Biochemist: What surface does the binder cover on this thioredoxin family protein from Bacillaceae? These are the sequences.

Target: MIELQPKQWTEFTKQHGVHYVYFYTPLCGTCQLATKMLKVVGEALDVNIFSCNLNFIPEKARQYEIESVPCLTIWRDGTIIEKIYAFHSVQHLYEIIKRYE

Starting binder: MKEKKIKKIFKLLKDLGEDQFPLQGKFNYKIKMKETRKGNTVTLTVEFEDEDGDPLFTFKIKIN

Structure prediction before any mutation:
């Protein structure tokens, strides 16, 4: 899992194809579990999942209408095409991401 | 090599188990992993069990 720094955001949004960004904050208790679930899924599918600490870029929460953390976003050609707030299980996240792989 | 990936997944599952049970080291759990191979696909069936052997949760993931 690769941490997306605030300064990298502009170039990230110009990339083509499907990308995964997971939004979190350090004080989010459920985010620790969500992070570890996504690490399993990313390894199983050979997918890079980017992580983004919203405390460093709070304007993005408003811009992209991120209502709560943890939040997995799926991007296609610089646009969010799906937001997932319910991290029910490793299997659930695995099946969601697998649809785009 | 799929063996290295399976070992790494197991390590990540141990980390996941530690967060599920925040009373660090005081809750005993066991992770069972079963490999099933069909063609080029390996299916890992993963089960977390408590110390009495009762299932906590189960899931399956596929590796191609």
């Amino acid at each position: 899992m690769i941490e997306l720094q605030p300064k990298q955001w502009t170039e990230f949004t110009k990339q083509h194809g499907v990308h995964y960004v997971y939004f979190y904050t350090p004080l989010c208790g459920t985010c620790q579990l969500a992070t570890k679930m996504l690490k399993v899924v990313g390894e199983a599918l050979d997918v890079n999942i980017f992580s983004c600490n919203l405390n460093f870029i709070p304007e993005k929460a408003r811009q992209y209408e991120i209502e709560s953390v943890p939040c997995l976003t799926i991007w296609r050609d610089g646009t969010i095409i799906e937001k997932i707030y319910a991290f029910h299980s490793v299997q659930h996240l695995y099946e969601i991401i697998k649809r785009y792989e | 090599m799929k063996e290295k990936k399976i070992k790494k997944i197991f390590k990540l599952l141990k980390d996941l188990g530690e967060d599920q049970f925040p009373l660090q080291g005081k809750f005993n759990y066991k992770i069972k992993m079963k490999e099933t191979r069909k063609g080029n696909t390996v299916t890992l069936t993963v089960e977390f069990e408590d110390e009495d052997g009762d299932p906590l949760f189960t899931f399956k993931i596929k590796i191609n």

Structural biologist: It covers two helical stretches of the target. One presents hydrophobic L33, M37, V40 and A44 among charged K36, K39 and E43, with D46 in the following loop. The other presents V90, Q91, Y94 and K98. The binder lays its first helix along the former, while its third strand reaches the latter. Structures and outcomes here are all computed, with each effect judged from a predicted interface and nothing measured in a lab.

Biochemist: What does D19E do, in the binder's first helix?

Structural biologist: It ranks better and becomes the running best. D19 packs against target K36 and forms a salt bridge with it. E19 keeps both interactions and also reaches target Q32 and L33, although binder D15 loses its backbone hydrogen bond to K36. The extra methylene probably adds packing while leaving the charge well placed.

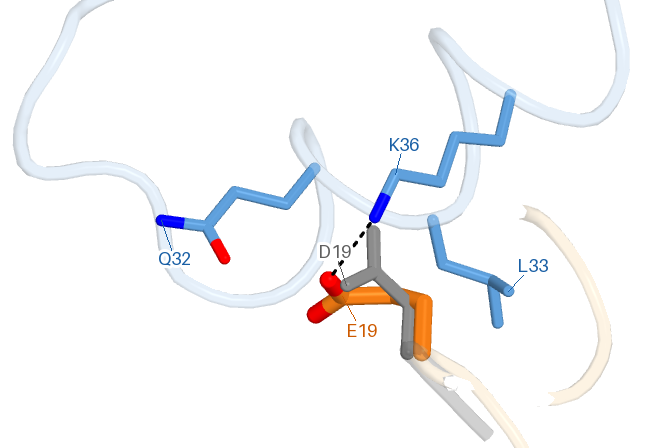
Binder mutation D19E beside target Q32, L33 and K36, with the old side chain gray, the new one orange and target residues blue. The close-ups each come from a single predicted structure, whose polar contacts are dashed; only those that persist from model to model count as bonds in the text.

Biochemist: With E19 in place, what about F10L+L16E+K60T?

Structural biologist: The modelled interaction gets much weaker, and no reliable pose emerges. In the running best, F10 has no lasting target contact, K60 hydrogen-bonds through its backbone to target Q91, and L16 rests on target L33, K36 and M37. A charge in that largely greasy spot is my suspect, but this candidate cannot separate the mutations.

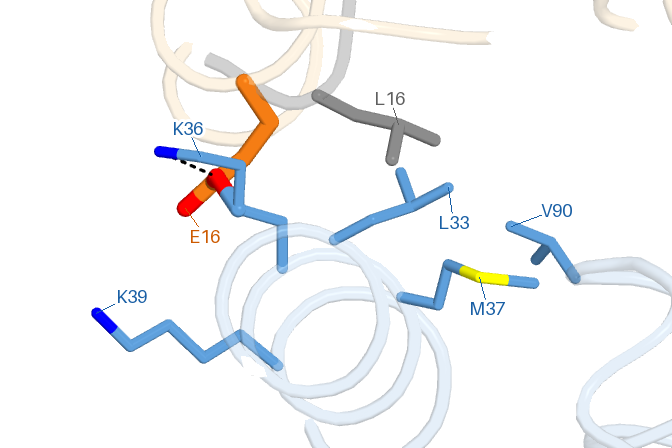
Binder mutation L16E with target L33, K36, M37, K39 and V90.

Biochemist: And K60T alone, in the third strand?

Structural biologist: It is predicted to be neutral, so the running best stays. T60 makes the same backbone hydrogen bond to target Q91 as K60, which suggests that the lysine side chain contributes little here.

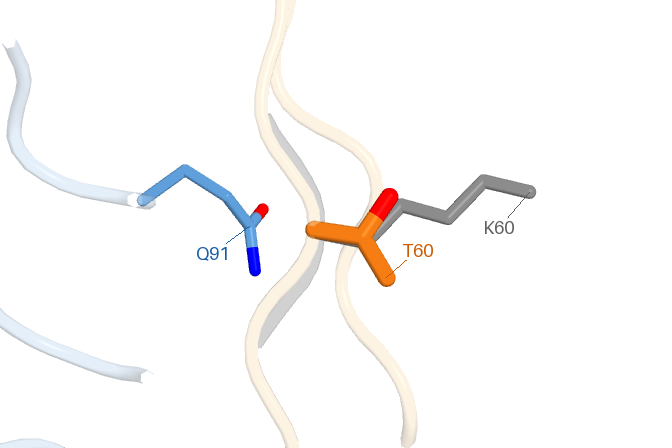
Binder mutation K60T next to target Q91.

Biochemist: How does K4R fare, early in the first helix?

Structural biologist: It ranks about the same and is not kept. Neither lysine nor arginine engages the target steadily from there, and the positive charge is conserved.

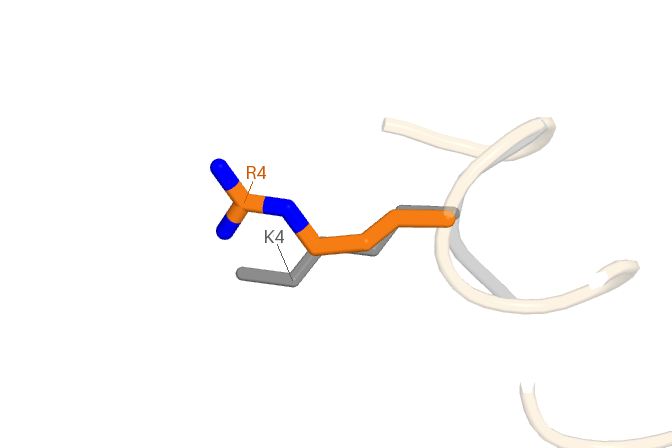
Binder mutation K4R, with no target residue near enough to draw.

Biochemist: What about K5L+K8Y+L16D, all in that helix?

Structural biologist: That candidate is predicted to bind far more weakly, and its placement is uncertain. Binder K5 normally forms salt bridges with target E43 and D46 and a hydrogen bond to the E43 backbone, while K8 also pairs with E43. Leucine and tyrosine cannot supply those charges, and aspartate replaces a hydrophobic contact at 16. Any of these could contribute.

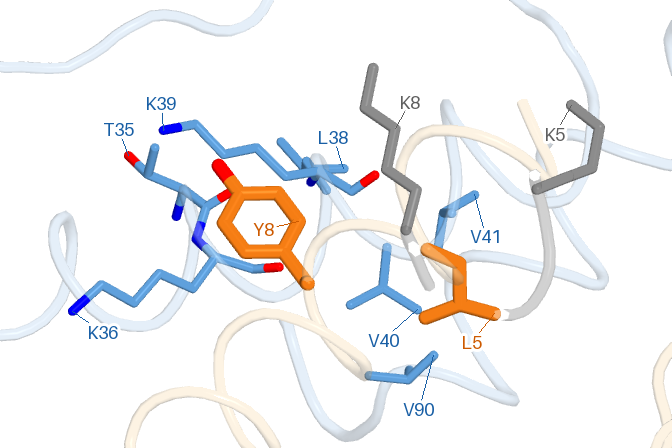
Binder mutations K5L+K8Y laid onto the earlier design's pose, with target T35, K36, L38, K39, V40, V41 and V90.

Biochemist: What happens with K32E, in the binder's first strand?

Structural biologist: The modelled interaction gets stronger, and K32E joins D19E in the running best. Neither side chain holds a contact with the target. Elsewhere, though, binder L16 gains target V90, and binder F59 gains target V40 and A44. The charge reversal may change how the binder settles, but the contacts don't show how.

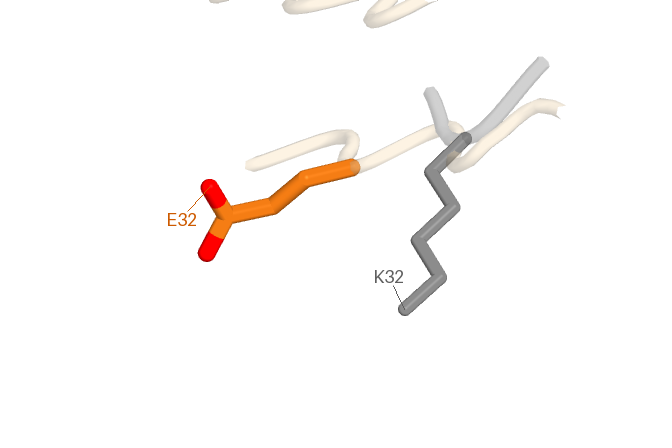
Binder mutation K32E, with the old binder laid onto the new pose and no target residue close enough to show.

Biochemist: How about I9F, in the first helix?

Structural biologist: It is predicted to be severely damaging. I9 fits against target E43 and A44, whereas the phenylalanine version has no dependable pose. The ring is still hydrophobic, so I infer a problem of size or shape.

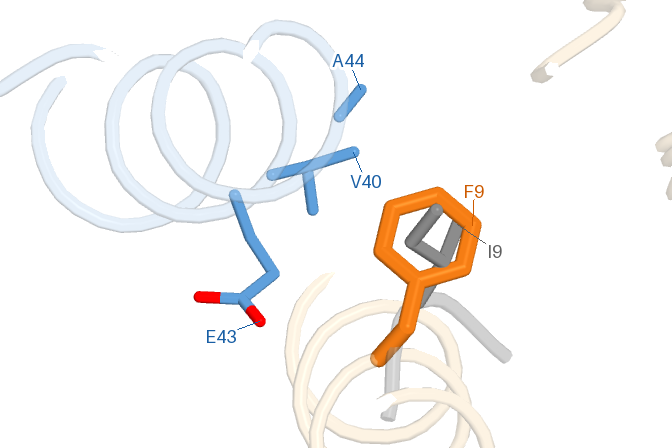
Binder mutation I9F alongside target V40, E43 and A44.

Biochemist: What does L16E do by itself?

Structural biologist: It ranks far worse, with no convincing placement on the target. L16 now lies among target L33, K36, M37 and V90. Glutamate might seem a partner for K36, but the other neighbors are nonpolar, and shielding a carboxylate from water is costly. This mutation alone could account for the outcome of F10L+L16E+K60T.

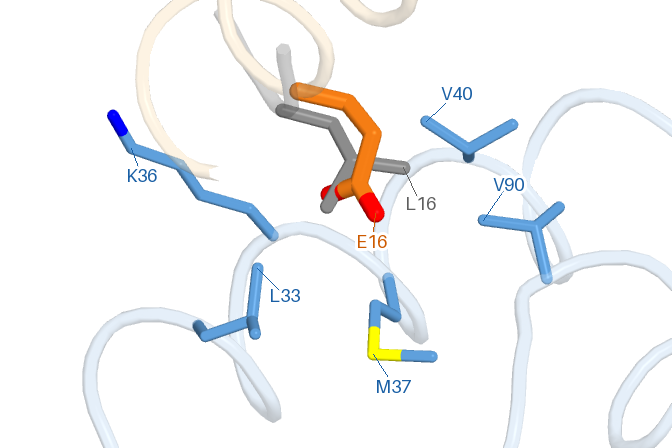
Binder mutation L16E amid target L33, K36, M37, V40 and V90.

Biochemist: And K5E+K8R+Q20R, along the same helix?

Structural biologist: The combination is predicted to be deleterious and is dropped. R8 preserves the salt bridge to target E43, and R20 packs on target L33 as Q20 does. E5, however, gives up the lysine's bonds to target E43 and D46. Placing an acid near those acids is the likeliest cause, though it isn't isolated. The third strand's contacts also rearrange, with binder F59 leaving target V40 and A44.

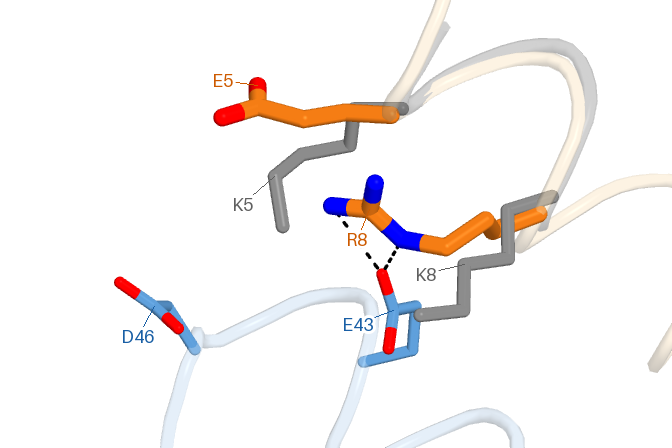
Binder mutations K5E+K8R near target E43 and D46.

Biochemist: What about K62T, in the third strand?

Structural biologist: It is predicted to be tolerated, without displacing the running best. K62 only grazes target Y94, while T62 makes a backbone hydrogen bond to it. Binder L16 meanwhile loses target L33, so the small changes may offset each other.

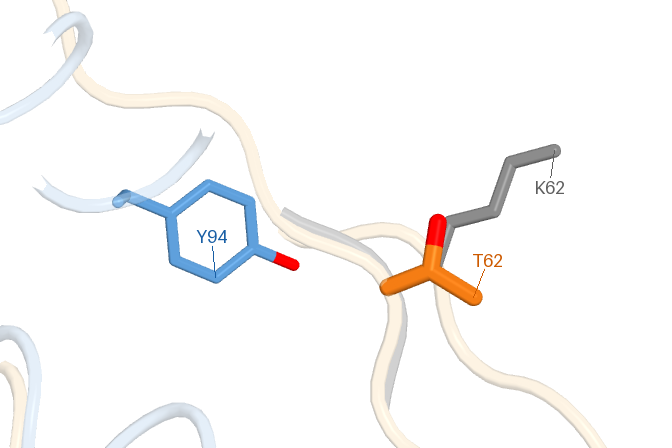
Binder mutation K62T beside target Y94.

Biochemist: How does K11S+L16E+K62T compare?

Structural biologist: It ranks much worse, and the complex cannot be placed with confidence. K11, in the first helix, has no stable target contact to lose, and K62T alone makes little difference. That points to L16E, which again swaps the leucine against target L33, M37 and V90 for a charge.

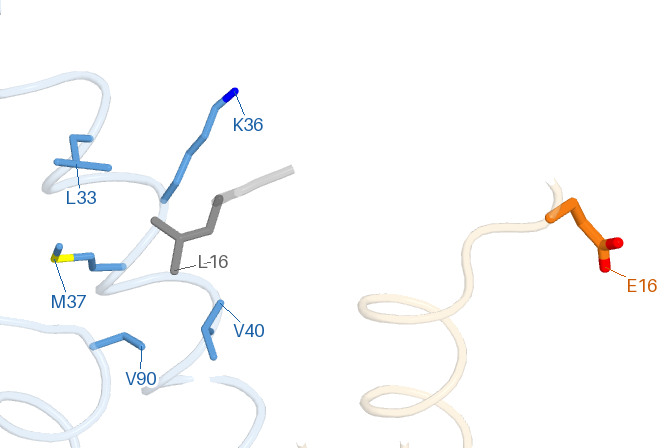
Binder mutation L16E laid onto the earlier design's pose, with target L33, K36, M37, V40 and V90.

Biochemist: And E3K+L16E+K62T?

Structural biologist: Predicted binding is far weaker, again without a trustworthy pose. E3, near the start of the helix, does not engage the target. Whatever its charge reversal does, it fails to compensate for glutamate at 16.

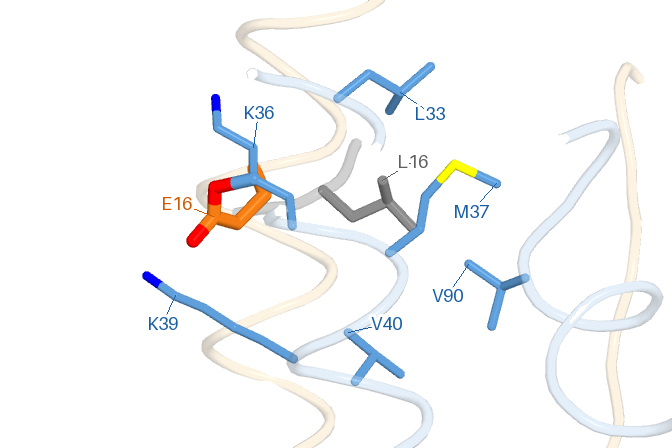
Binder mutation L16E shown with target L33, K36, M37, K39, V40 and V90.

Biochemist: Back at binder position 9, what does I9E give?

Structural biologist: It is predicted to be strongly deleterious, and no clear pose remains. Glutamate would put a negative charge where isoleucine packs against target A44 and acidic E43. Together with I9F, this suggests that the site needs both nonpolar character and a suitable shape.

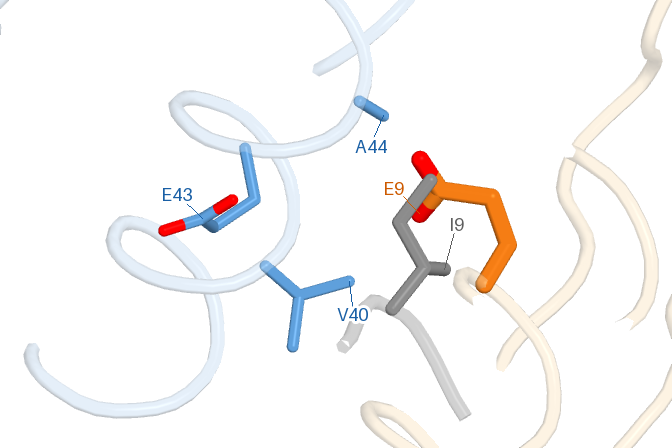
Binder mutation I9E by target V40, E43 and A44.

Biochemist: What about F59Y, in the third strand?

Structural biologist: The modelled interaction weakens sharply. F59 nestles among target V40, A44, V90, Q91 and Y94, but Y59 keeps no steady contact. Binder K60 also loses its hydrogen bond to target Q91, and L16 loses target V90. The added hydroxyl probably fits poorly in this mostly nonpolar space between the target's helices.

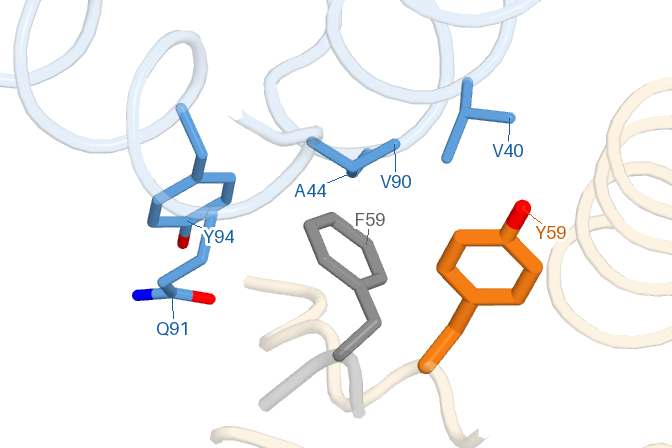
Binder mutation F59Y with target V40, A44, V90, Q91 and Y94.

Biochemist: How does Q20A do, in the first helix?

Structural biologist: It ranks far worse. Q20 rests on target L33, which alanine hardly reaches. Binder L16 also loses target L33 and V90, F59 loses target V40, and binder K62 comes near the like charge of target K98. In this background, shortening the side chain seems to loosen packing well beyond its own position.

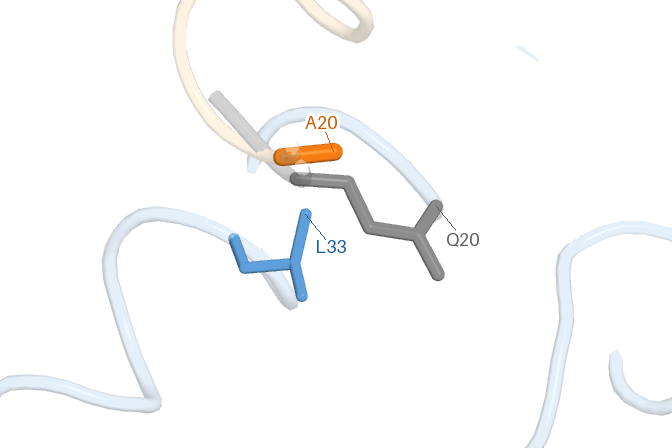
Binder mutation Q20A near target L33.

Biochemist: And F59L?

Structural biologist: That candidate is predicted to bind much more weakly. L59 still meets target V90 and Q91, but no longer V40, A44 or Y94. Leucine is hydrophobic, yet apparently cannot span the space that the ring fills.

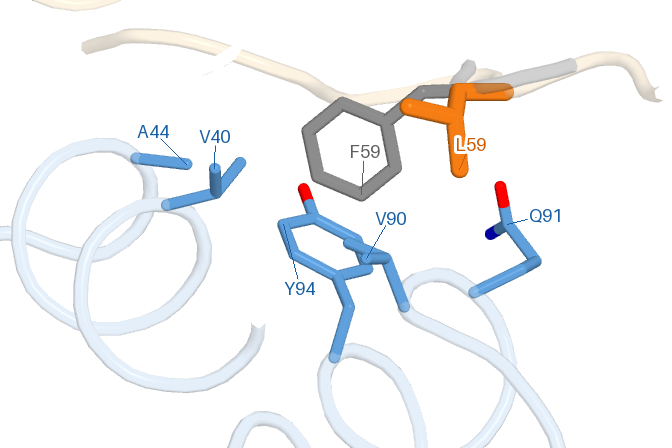
Binder mutation F59L among target V40, A44, V90, Q91 and Y94.

Biochemist: What about F59D at the same position?

Structural biologist: It ranks worse, though less drastically than tyrosine or leucine. D59 merely brushes target V90, and the strand's contacts shift. Binder I61 trades target A44 for V90, and the backbone hydrogen bond to target Q91 passes from K60 to K62. That alternative arrangement may cushion the loss of the ring, since polarity alone would not explain the order. The running best keeps F59.

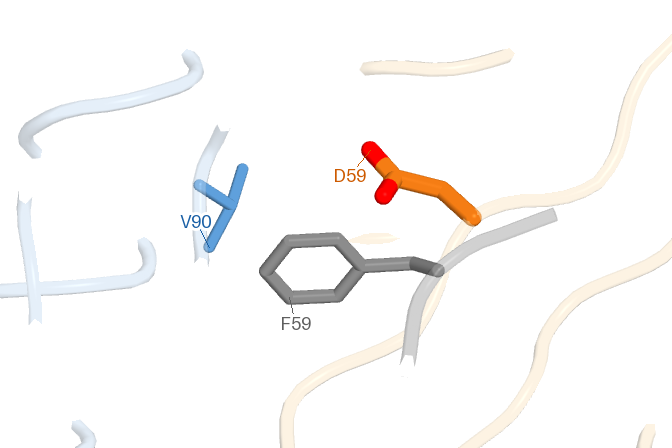
Binder mutation F59D beside target V90, with the old binder laid onto the new pose.

Biochemist: How does K2S+Q20A+K60T come out?

Structural biologist: It is predicted to be advantageous, and all three mutations enter the running best. Position 2, in the opening loop, stays off the target, A20 scarcely meets target L33, and T60 lacks the hydrogen bond that K60 makes to target Q91. Binder K62 takes over that bond, I61 gains target V90, and I63 gains target A44. Meanwhile F59 leaves target V40 and A44, and L16 leaves V90.

The strand seems to slide so that residues nearer its end do the packing. Similar shifts appear in lower-ranking candidates, however, so that is not a full explanation. Q20A alone is predicted to be very damaging, K60T alone is neutral in an earlier background, and K2S is never isolated, so the credit belongs to the combination.

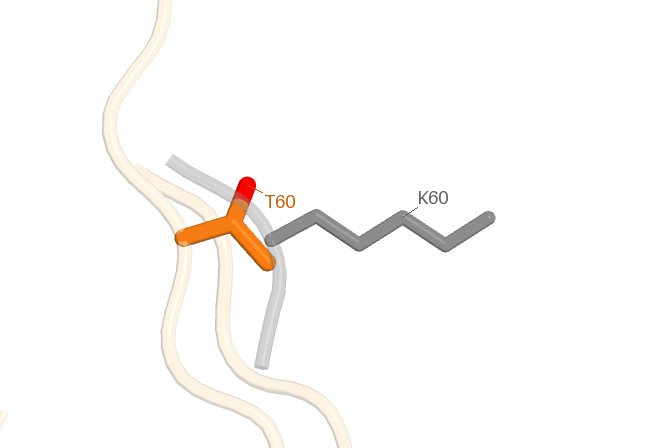
Binder mutation K60T, with the old binder laid onto the new pose and no target residue within drawing range.

Biochemist: On that background, what does I63L do in the third strand?

Structural biologist: The modelled interaction gets weaker, so isoleucine stays. I63 contacts both target A44 and Y94, while L63 retains only Y94. The two are the same size, so isoleucine's branching near the backbone probably suits this spot better.

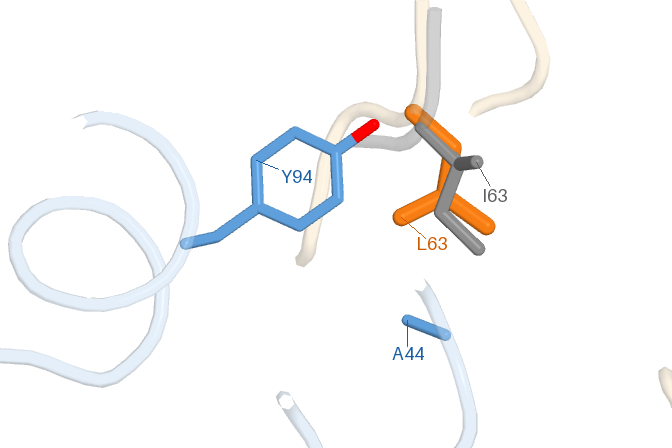
Binder mutation I63L against target A44 and Y94.

Biochemist: Which design is best overall?

Structural biologist: The one carrying K2S+D19E+Q20A+K32E+K60T. It ranks far better than the start, and its interface is confidently predicted.

Final binder: MSEKKIKKIFKLLKDLGEEAFPLQGKFNYKIEMKETRKGNTVTLTVEFEDEDGDPLFTFTIKIN

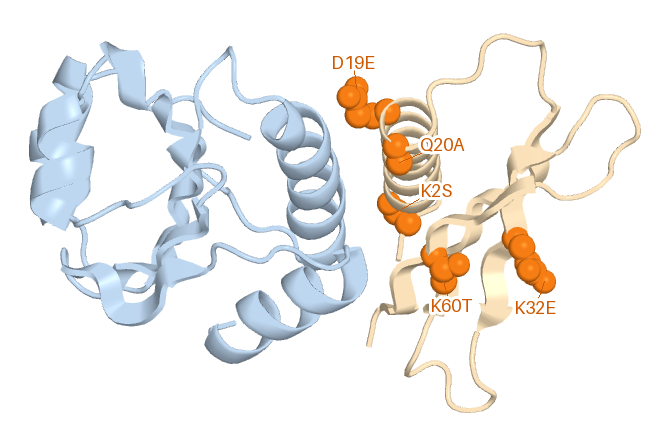
The whole final complex, with the target pale blue, the binder pale orange and side chains that differ from the start as orange spheres.

Biochemist: So what does this target want from a binder?

Structural biologist: The predictions favor a helix with an aliphatic face and complementary charges at either end. Binder I9 sits on target E43 and A44, and L16 on target L33, K36 and M37. Between them, L12 and L13 cover target V40, although neither is varied. Binder K5 and K8 supply positive charge to the acidic patch at target E43 and D46, while glutamate at 19 does better than aspartate against target K36.

Beside the helix, the predictions favor a strand with well-fitted hydrophobic side chains. In the final design, binder I61 packs on target V90 and Y94, and I63 on target A44 and Y94, while K62 and N64 make backbone hydrogen bonds to target Q91 and Y94, respectively. In the earlier arrangement, position 59 prefers phenylalanine to every replacement tried.

The things to avoid are acids at binder positions 9 and 16, phenylalanine at 9, leucine at 63 and probably the loss of positive charge at 5. Alanine at 20 is favored only alongside K2S and K60T, so it should not be copied on its own.